Researcher: The target is a phage tail protein, or possibly one domain of it. The binder is an 80-residue minibinder.

Target sequence: MTERTLADADPVSELLAWLQQSTGVADALGGPGRVSGIPEAPWPHLVVTHGPGGDLRDLTWATSPEVTLELHGDPGGWPGRAELRRILLLCATAAKKVVEAPHVPGLPVISGIAPSGTLIWSPLVDGQPRWILTLAVTIHP

Starting binder: SEEARRAMMARIYLELEAQERELIRRMREEGREGDPELNELLRMTADAMRKYRESGGDLTERERGLMQRLNIALTFILSQ

Structure prediction before any mutation:
């Protein structure tokens, strides 16, 4: 029997898996296989990582851990900055839909997802386009 | 696009089918055929797959979300 506690809840893994299977995300990115924990082609590519300050599950009291969405564009600058922003917002909308999905045995309950800050335009050192958005996730074992 | 959505769900369906078989096999090998949580997961998976077949893949947003959640749960359990 698998024991589930707040310490076992990994919002990054849960949201990554959800977004990898989201038809809305695949549509927004232009195809499947464009969501992972690291930036890689094909572009645009959505990266799902722990929010600022690391993995809040290291704290026994964390109840609203943060997940960072990073959307990378093509190093040649395509699509444009505004379109890339719109795509990230569509991905965030798809992430929020996990709250409405039916609960199943074996998964923690995700009861809330909300932006924890503003969108940040943050291109890489080499100029590759990137938008960043951090989400606060309410998750219960 | 509608084509991308249908392809994604078809892939998830095939994954659920394989994961269901593997979970049943592992439950048998580990003597866990009576585990109520695993049996409920299997029941929900079978029901979701049946609804996919009956609809010809024309699922509501809620039904798609359920298949996605089941796929995640089975992946987690089978990765242990």
């Amino acid at each position: 029997m698998t024991e589930r506690t707040l310490a076992d809840a990994d919002p990054v893994s849960e949201l990554l898996a959800w977004l990898q299977q989201s038809t809305g995300v695949a549509d927004a990115l232009g195809g499947p296989g464009r969501v992972s924990g690291i930036p890689e082609a094909p572009w645009p590519h959505l990266v799902v990582t722990h929010g600022p300050g690391g993995d809040l599950r290291d704290l026994t009291w964390a109840t609203s851990p943060e997940v960072t969405l990073e959307l990378h564009g093509d190093p040649g600058g395509w699509p444009g900055r505004a379109e890339l922003r719109r795509i990230l917002l569509l991905c965030a909308t798809a992430a929020k839909k996990v709250v409405e999905a039916p609960h199943v045995p074996g998964l923690p309950v995700i009861s809330g997802i909300a932006p924890s800050g503003t969108l940040i335009w943050s291109p890489l050192v080499d100029g590759q386009p990137r938008w960043i958005l951090t989400l606060a996730v309410t998750i219960h074992p | 696009s509608e084509e991308a959505r249908r392809a994604m769900m078809a892939r998830i369906y095939l994954e659920l089918e394989a994961q269901e078989r593997e979970l049943i096999r592992r439950m048998r090998e580990e003597g866990r055929e009576g585990d109520p949580e695993l049996n409920e997961l299997l029941r929900m998976t079978a029901d979701a797959m049946r609804k996919y077949r009956e609809s010809g893949g024309d699922l509501t947003e809620r039904e798609r979300g359920l298949m996605q959640r089941l796929n995640i749960a089975l992946t987690f359990i089978l990765s242990q």

What is the site like?

Modeller: It spans a helical surface around target Trp18 and Gln21 and a largely hydrophobic loop from Ala101 to Leu107. The binder's third helix lies against both, with its first two helices touching the edges. Every structure and binding outcome here is computed, not measured. Each step modifies the parent, meaning the best design so far, and is compared with it.

Researcher: In which direction does Arg69Lys in the binder push binding?

Modeller: Sharply upward, in the prediction. On the third helix, Arg69 rests against target Trp18, Val98, Ala101, Val104 and Leu107 and hydrogen-bonds to the Pro108 backbone. Lysine gives up Val98 and that bond, keeps the other packing and forms a salt bridge with target Glu14. Its slimmer tip may suit a greasy patch with an acid at the rim. Lys69 joins the parent.

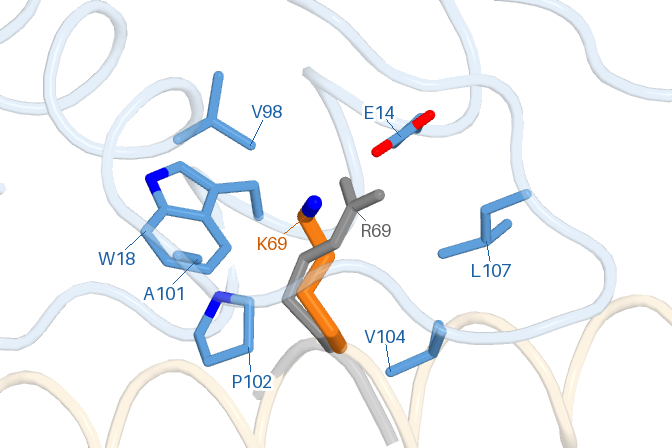
Arg69Lys near target Glu14, Trp18 and Leu107, with the old side chain gray, the new one orange and target residues blue. The close-ups each come from a single predicted structure, whose polar contacts are dashed; only those that persist from model to model count as bonds in the text.

Researcher: Explain what Arg5Lys does to binding.

Modeller: It leaves predicted binding about the same. Either side chain, on the first helix, only grazes target Thr23. Elsewhere, binder Glu61 loses its salt bridge to target Lys97 at no evident cost. Arg5 stays.

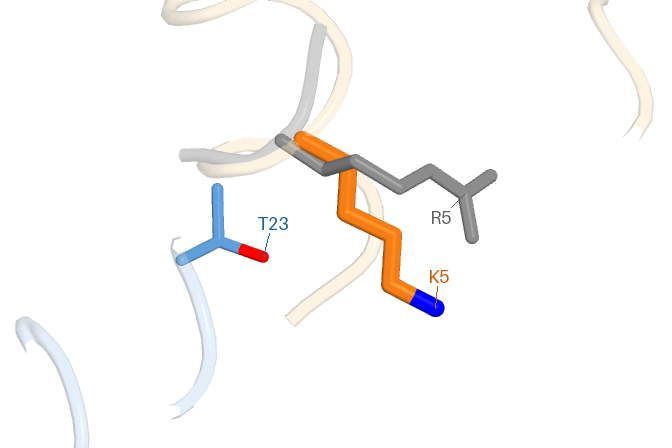
Arg5Lys beside target Thr23.

Researcher: Briefly: Phe76Arg and binding?

Modeller: No real effect is predicted. Late in the third helix, Phe76 leans on target Ala9. Arginine instead touches Leu107, hydrogen-bonds to the Ser13 backbone and pairs with Glu14. Binder Lys69 loses its own bridge to Glu14, so the swap may just trade partners. Phe76 stays.

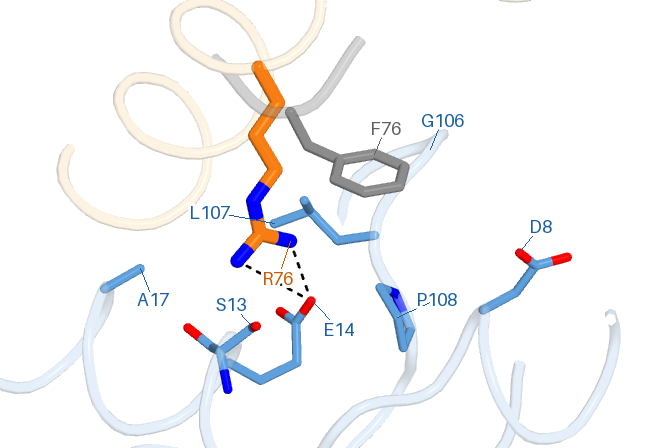
Phe76Arg near target Ser13, Glu14 and Leu107.

Researcher: Gain, loss or no change from Ala73Gln?

Modeller: A large predicted loss. Ala73, on the third helix, sits against target Leu107. Glutamine adds hydrogen bonds to target Arg4 and the backbone of Pro105 and Gly106, but the binder shifts, losing contacts from its Ile12 to target Gln21 and its Glu40 to target Pro105. The longer side chain probably doesn't fit the original arrangement. Ala73 stays.

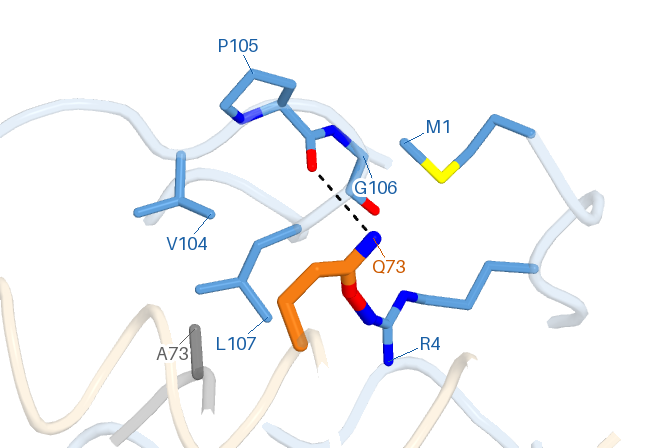
Ala73Gln near target Arg4, Pro105, Gly106 and Leu107.

Researcher: I'm thinking about Arg32Lys with Arg62Trp. Worth it?

Modeller: Probably not; binding is predicted to fall steeply, with no reliable placement of the binder. Arg32 lies in a binder loop near the like-charged target Arg4. Arg62, on the third helix, touches target Pro102 and hydrogen-bonds to the Glu100 backbone. A bulky ring could disturb that, but the swaps can't be judged separately. Both are dropped.

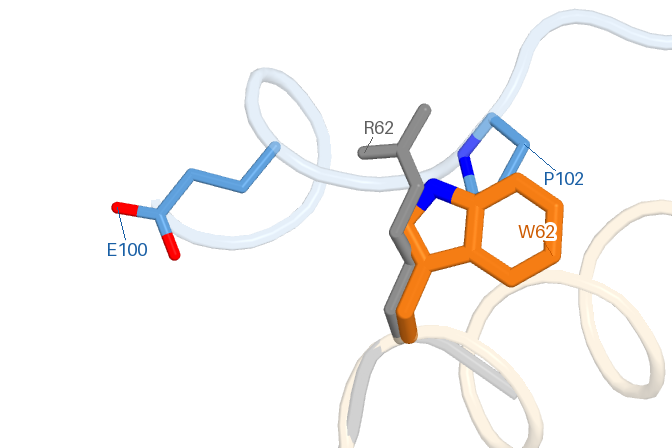
Arg62Trp overlaid on the parent's pose, near target Glu100 and Pro102.

Researcher: Which way does Glu61Asn push binding?

Modeller: Far downward, and the prediction no longer settles on a pose. Asparagine lacks the charge that lets Glu61, on the third helix, pair with target Lys97. Yet that bridge vanishes harmlessly in the Arg5Lys step, so its loss is an incomplete explanation. Glu61 stays.

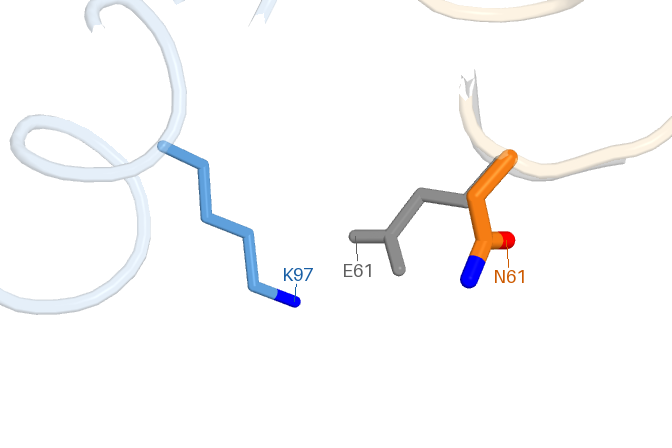
Glu61Asn overlaid on the parent's pose, near target Lys97.

Researcher: Explain what Gln68Arg does.

Modeller: It enhances predicted binding. Gln68, on the third helix, packs against target Trp18 and Gln21 and hydrogen-bonds to the Gln21 backbone. Arginine keeps the packing while hydrogen-bonding to both Gln21 and the Trp18 backbone. Its reach and donor-rich tip plausibly suit these acceptors. Arg68 joins Lys69 in the parent.

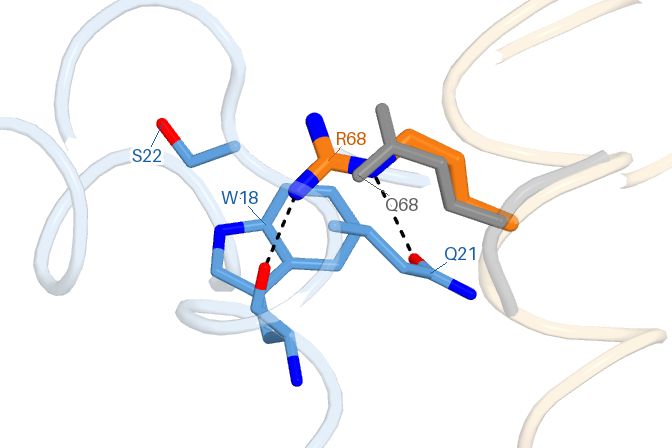
Gln68Arg near target Trp18, Gln21 and Ser22.

Researcher: Briefly: Glu30Arg?

Modeller: Essentially no predicted effect. Neither residue, at the end of the first helix, keeps a lasting hold on the target, which may be why reversing the charge is tolerated. Glu30 stays.

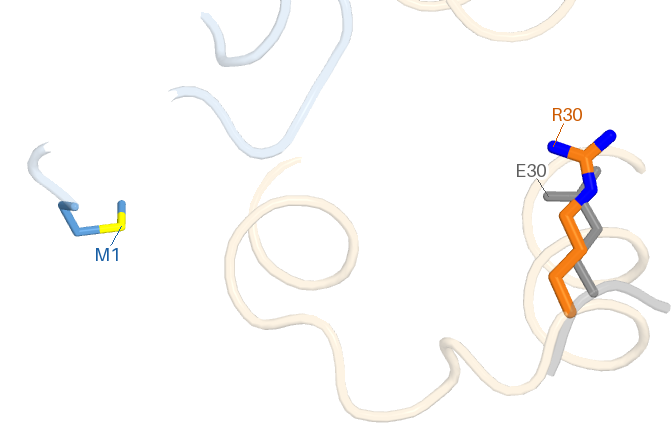
Glu30Arg with target Met1.

Researcher: Gain, loss or no change from Glu61Asp?

Modeller: A large computed loss, with no dependable pose. In this parent, Glu61 has no salt bridge and simply lies near the like-charged target Glu100. Aspartate keeps the charge, so charge alone isn't enough. Both aspartate and asparagine are shorter than glutamate and less favorable in helices, which could matter. Glu61 stays.

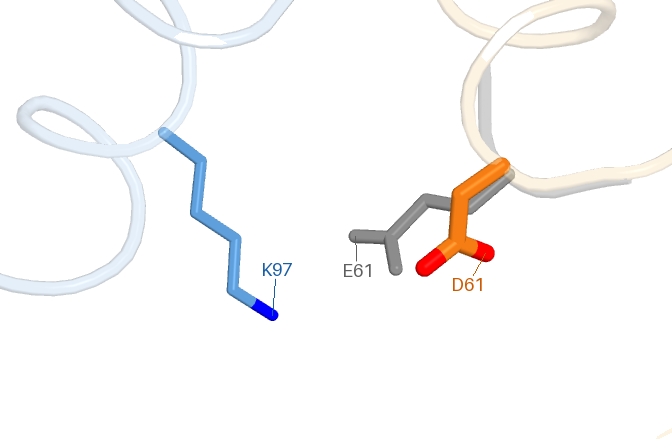
Glu61Asp overlaid on the parent's pose, near target Lys97.

Researcher: Is Arg32Leu worth it?

Modeller: Probably not; a steep fall in binding is predicted, and the placement becomes uncertain. This loop arginine now has no persistent target contact, so the interface doesn't explain the result. The swap is dropped.

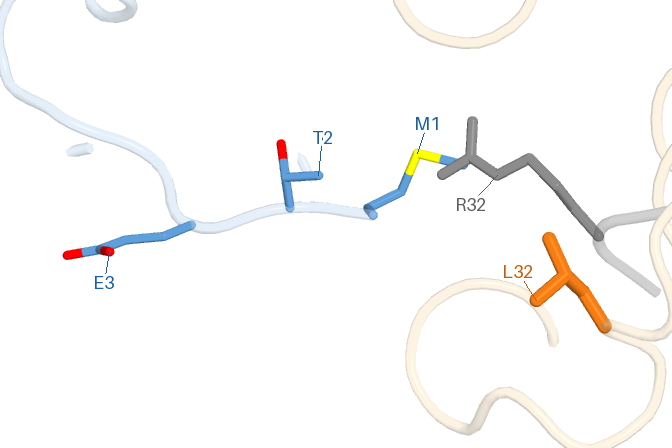
Arg32Leu with target Met1, Thr2 and Glu3.

Researcher: In which direction does Arg32Met push binding?

Modeller: Strongly downward in the model, again without a trustworthy pose. Methionine is long and flexible like arginine, but uncharged. Arginine may support the binder's own loop, though that is conjecture. Arg32 stays.

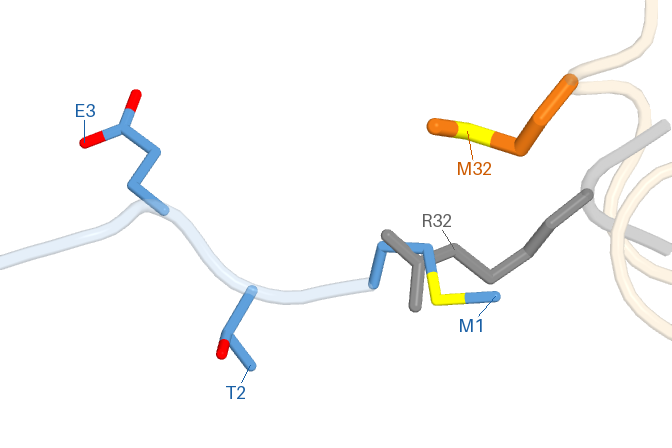
Arg32Met with target Met1, Thr2 and Glu3.

Researcher: Explain what Glu30Asp and Arg32Asn do together.

Modeller: They badly impair predicted binding, leaving the pose unresolved. Neither original residue holds the target steadily. The result matches the other replacements of Arg32, but Asp30 may contribute too. Neither is kept.

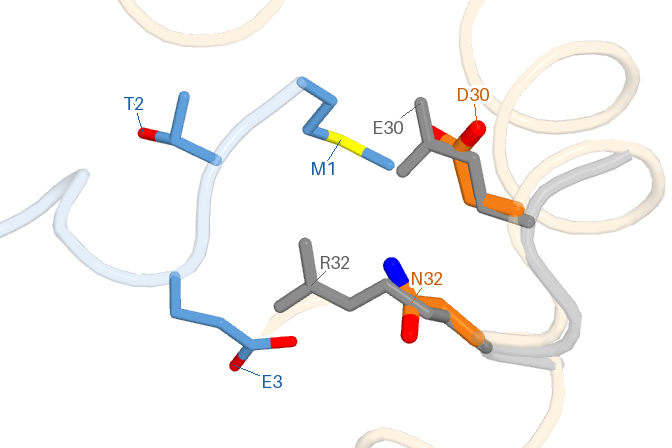
Arg32Asn and Glu30Asp overlaid on the parent's pose, with target Met1, Thr2 and Glu3.

Researcher: Briefly: Leu70Ile and binding?

Modeller: Little or no effect is expected. Both residues pack from the third helix onto target Val104, so this hydrophobic contact seems to accept either shape. Leu70 stays.

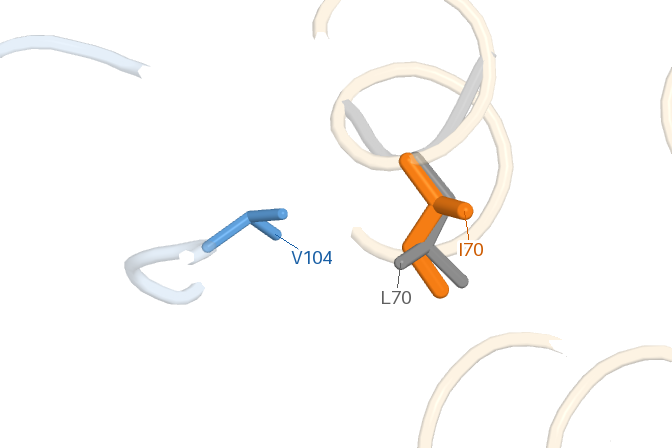
Leu70Ile beside target Val104.

Researcher: Gain, loss or no change from Leu70Lys?

Modeller: A heavy predicted loss, with no convincing pose. Lysine would put a charge where leucine meets the nonpolar target Val104. Given that isoleucine is tolerated, the position probably needs hydrophobic character. Leu70 stays.

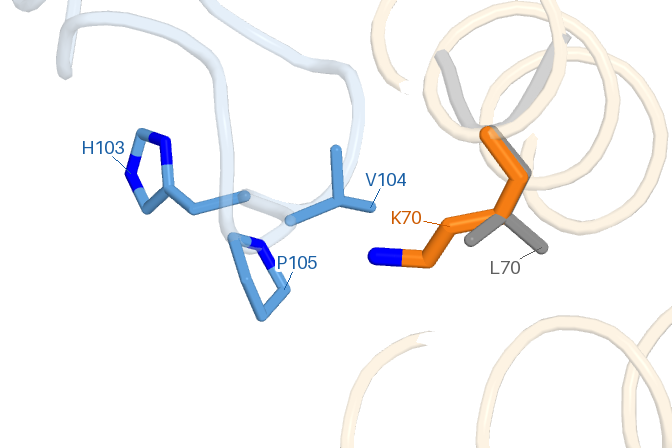
Leu70Lys overlaid on the parent's pose, near target His103, Val104 and Pro105.

Researcher: How about Met44Asp with Gly65Val? Worth it?

Modeller: Probably not; predicted binding drops sharply and no clear pose emerges. Met44, on the second helix, covers target Val104 and Pro105, an unwelcoming place for an acid. Gly65, on the third, skims target Trp18, Ala101 and Pro102, where valine might be crowded. Either could be responsible, and both are dropped.

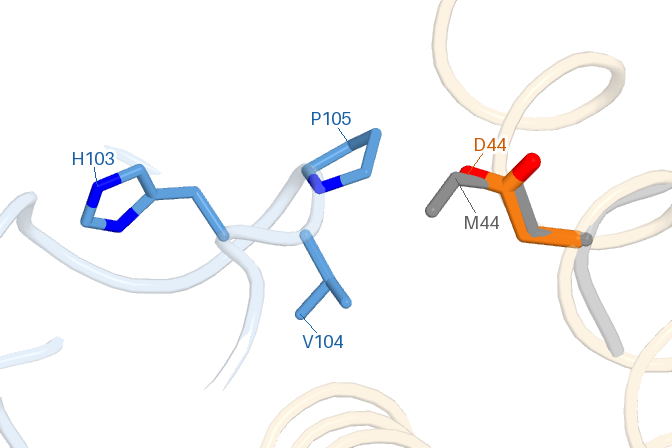
Met44Asp overlaid on the parent's pose, near target His103, Val104 and Pro105.

Researcher: Which way do Arg62Gln and Arg68Gln push binding?

Modeller: Downward, by the prediction. Gln62 loses the hydrogen bond to the target's Glu100 backbone and only brushes Pro102. Gln68 still packs on target Trp18 and Gln21, but without arginine's hydrogen bonds. Undoing the earlier gain at 68 is a likely contributor, though this step can't apportion the loss. The parent is unchanged.

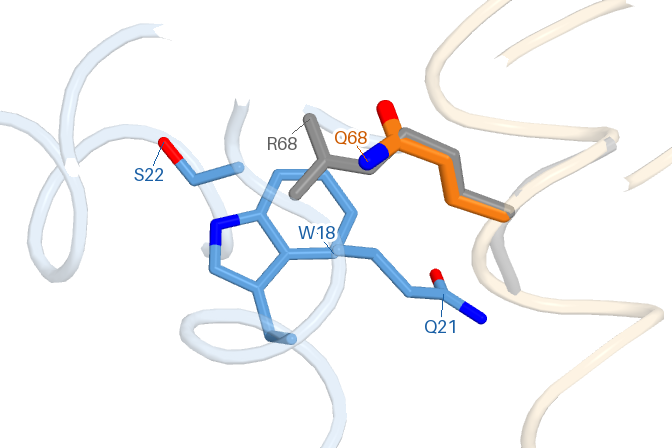
Arg68Gln near target Trp18, Gln21 and Ser22.

Researcher: Explain what Arg62Ile and Phe76Lys do.

Modeller: They severely impair modelled binding, and the binder can't be placed with confidence. Isoleucine can't make Arg62's hydrogen bond to the target's Glu100 backbone. Lysine removes a ring that now rests on target Ala9, Ser13, Glu14 and Leu107. Arginine is tolerated at 76 in an earlier parent, so ring loss isn't clearly the cause. Both are dropped.

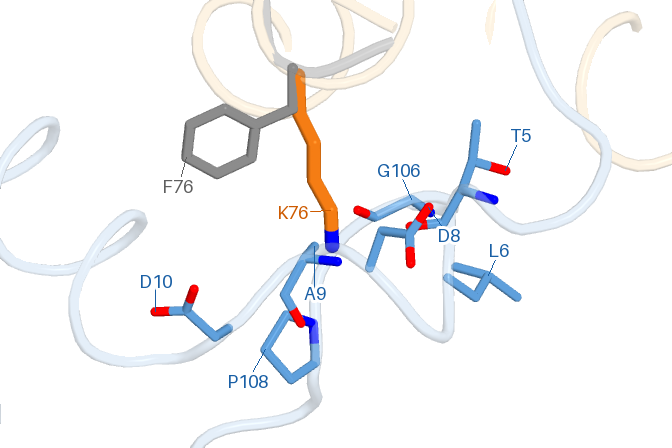
Phe76Lys overlaid on the parent's pose, near target Ala9, Gly106 and Pro108.

Researcher: Briefly: Ala73Gln on the current parent?

Modeller: It greatly impairs predicted binding, this time leaving no credible pose. The same result in two parents suggests that there is little room where alanine meets target Leu107. Ala73 stays.

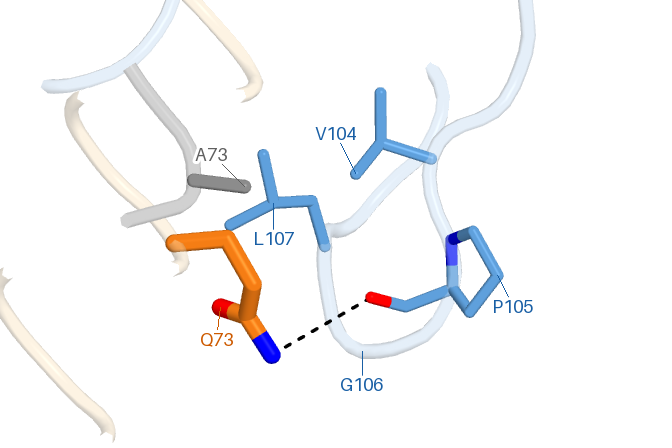
Ala73Gln near target Val104, Pro105, Gly106 and Leu107.

Researcher: Gain, loss or no change from Glu37Asp with Arg62Gln?

Modeller: A predicted gain. Early in the second helix, Glu37 only packs against target Leu6. The shorter aspartate packs on Thr5 and Leu6 and hydrogen-bonds to their backbones and to Thr5's side chain. Binder Asp35 also gains a hydrogen bond to Thr5. Meanwhile, Gln62 gives up the bond to target Glu100 and only brushes Pro102, and binder Met44 loses target Pro105. The new hold on the target's N-terminal loop is a plausible cause, but neither swap appears alone. Both are kept.

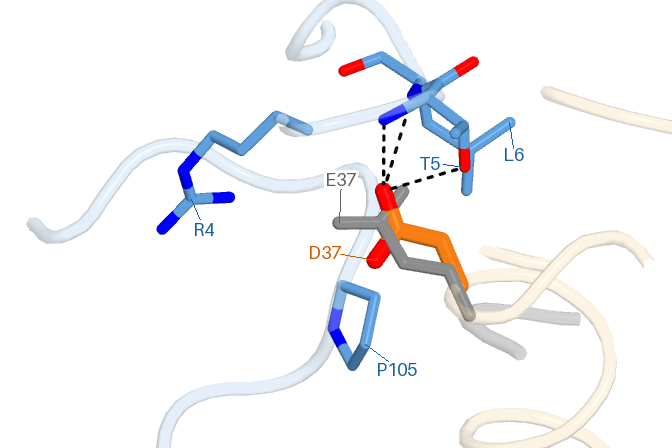
Glu37Asp near target Arg4, Thr5, Leu6 and Pro105.

Researcher: Which design comes out best overall?

Modeller: That last one, with Glu37Asp, Arg62Gln, Gln68Arg and Arg69Lys. Its predicted binding is far better than the starting design's, and its modelled interface is confident.

Final binder: SEEARRAMMARIYLELEAQERELIRRMREEGREGDPDLNELLRMTADAMRKYRESGGDLTEQERGLMRKLNIALTFILSQ

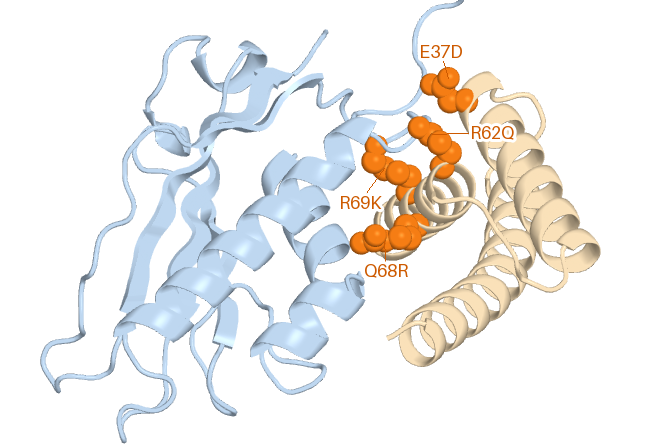
The final complex, with the target pale blue, the binder pale orange and side chains that differ from the start as orange spheres.

Researcher: So what does this target want from a binder?

Modeller: The predictions favor an interface built on the binder's third helix. Lysine at 69 lies across target Trp18 and the hydrophobic loop and reaches Glu14, while arginine at 68 hydrogen-bonds to Trp18 and Gln21. Position 70 favors leucine or isoleucine against target Val104, and 73 a small residue against Leu107. Binder Ile72 and Met44 add nonpolar packing, though neither is varied alone. At the edge, aspartate at 37 engages target Thr5 and Leu6, with its predicted benefit seen only alongside Gln62.

The predictions argue against lysine at 70, glutamine at 73, shortening Glu61 and replacing Arg32, although contacts don't account well for the last two. Extra hydrogen bonds are no guarantee of better predicted binding when they displace the binder or merely take over a neighbor's partner.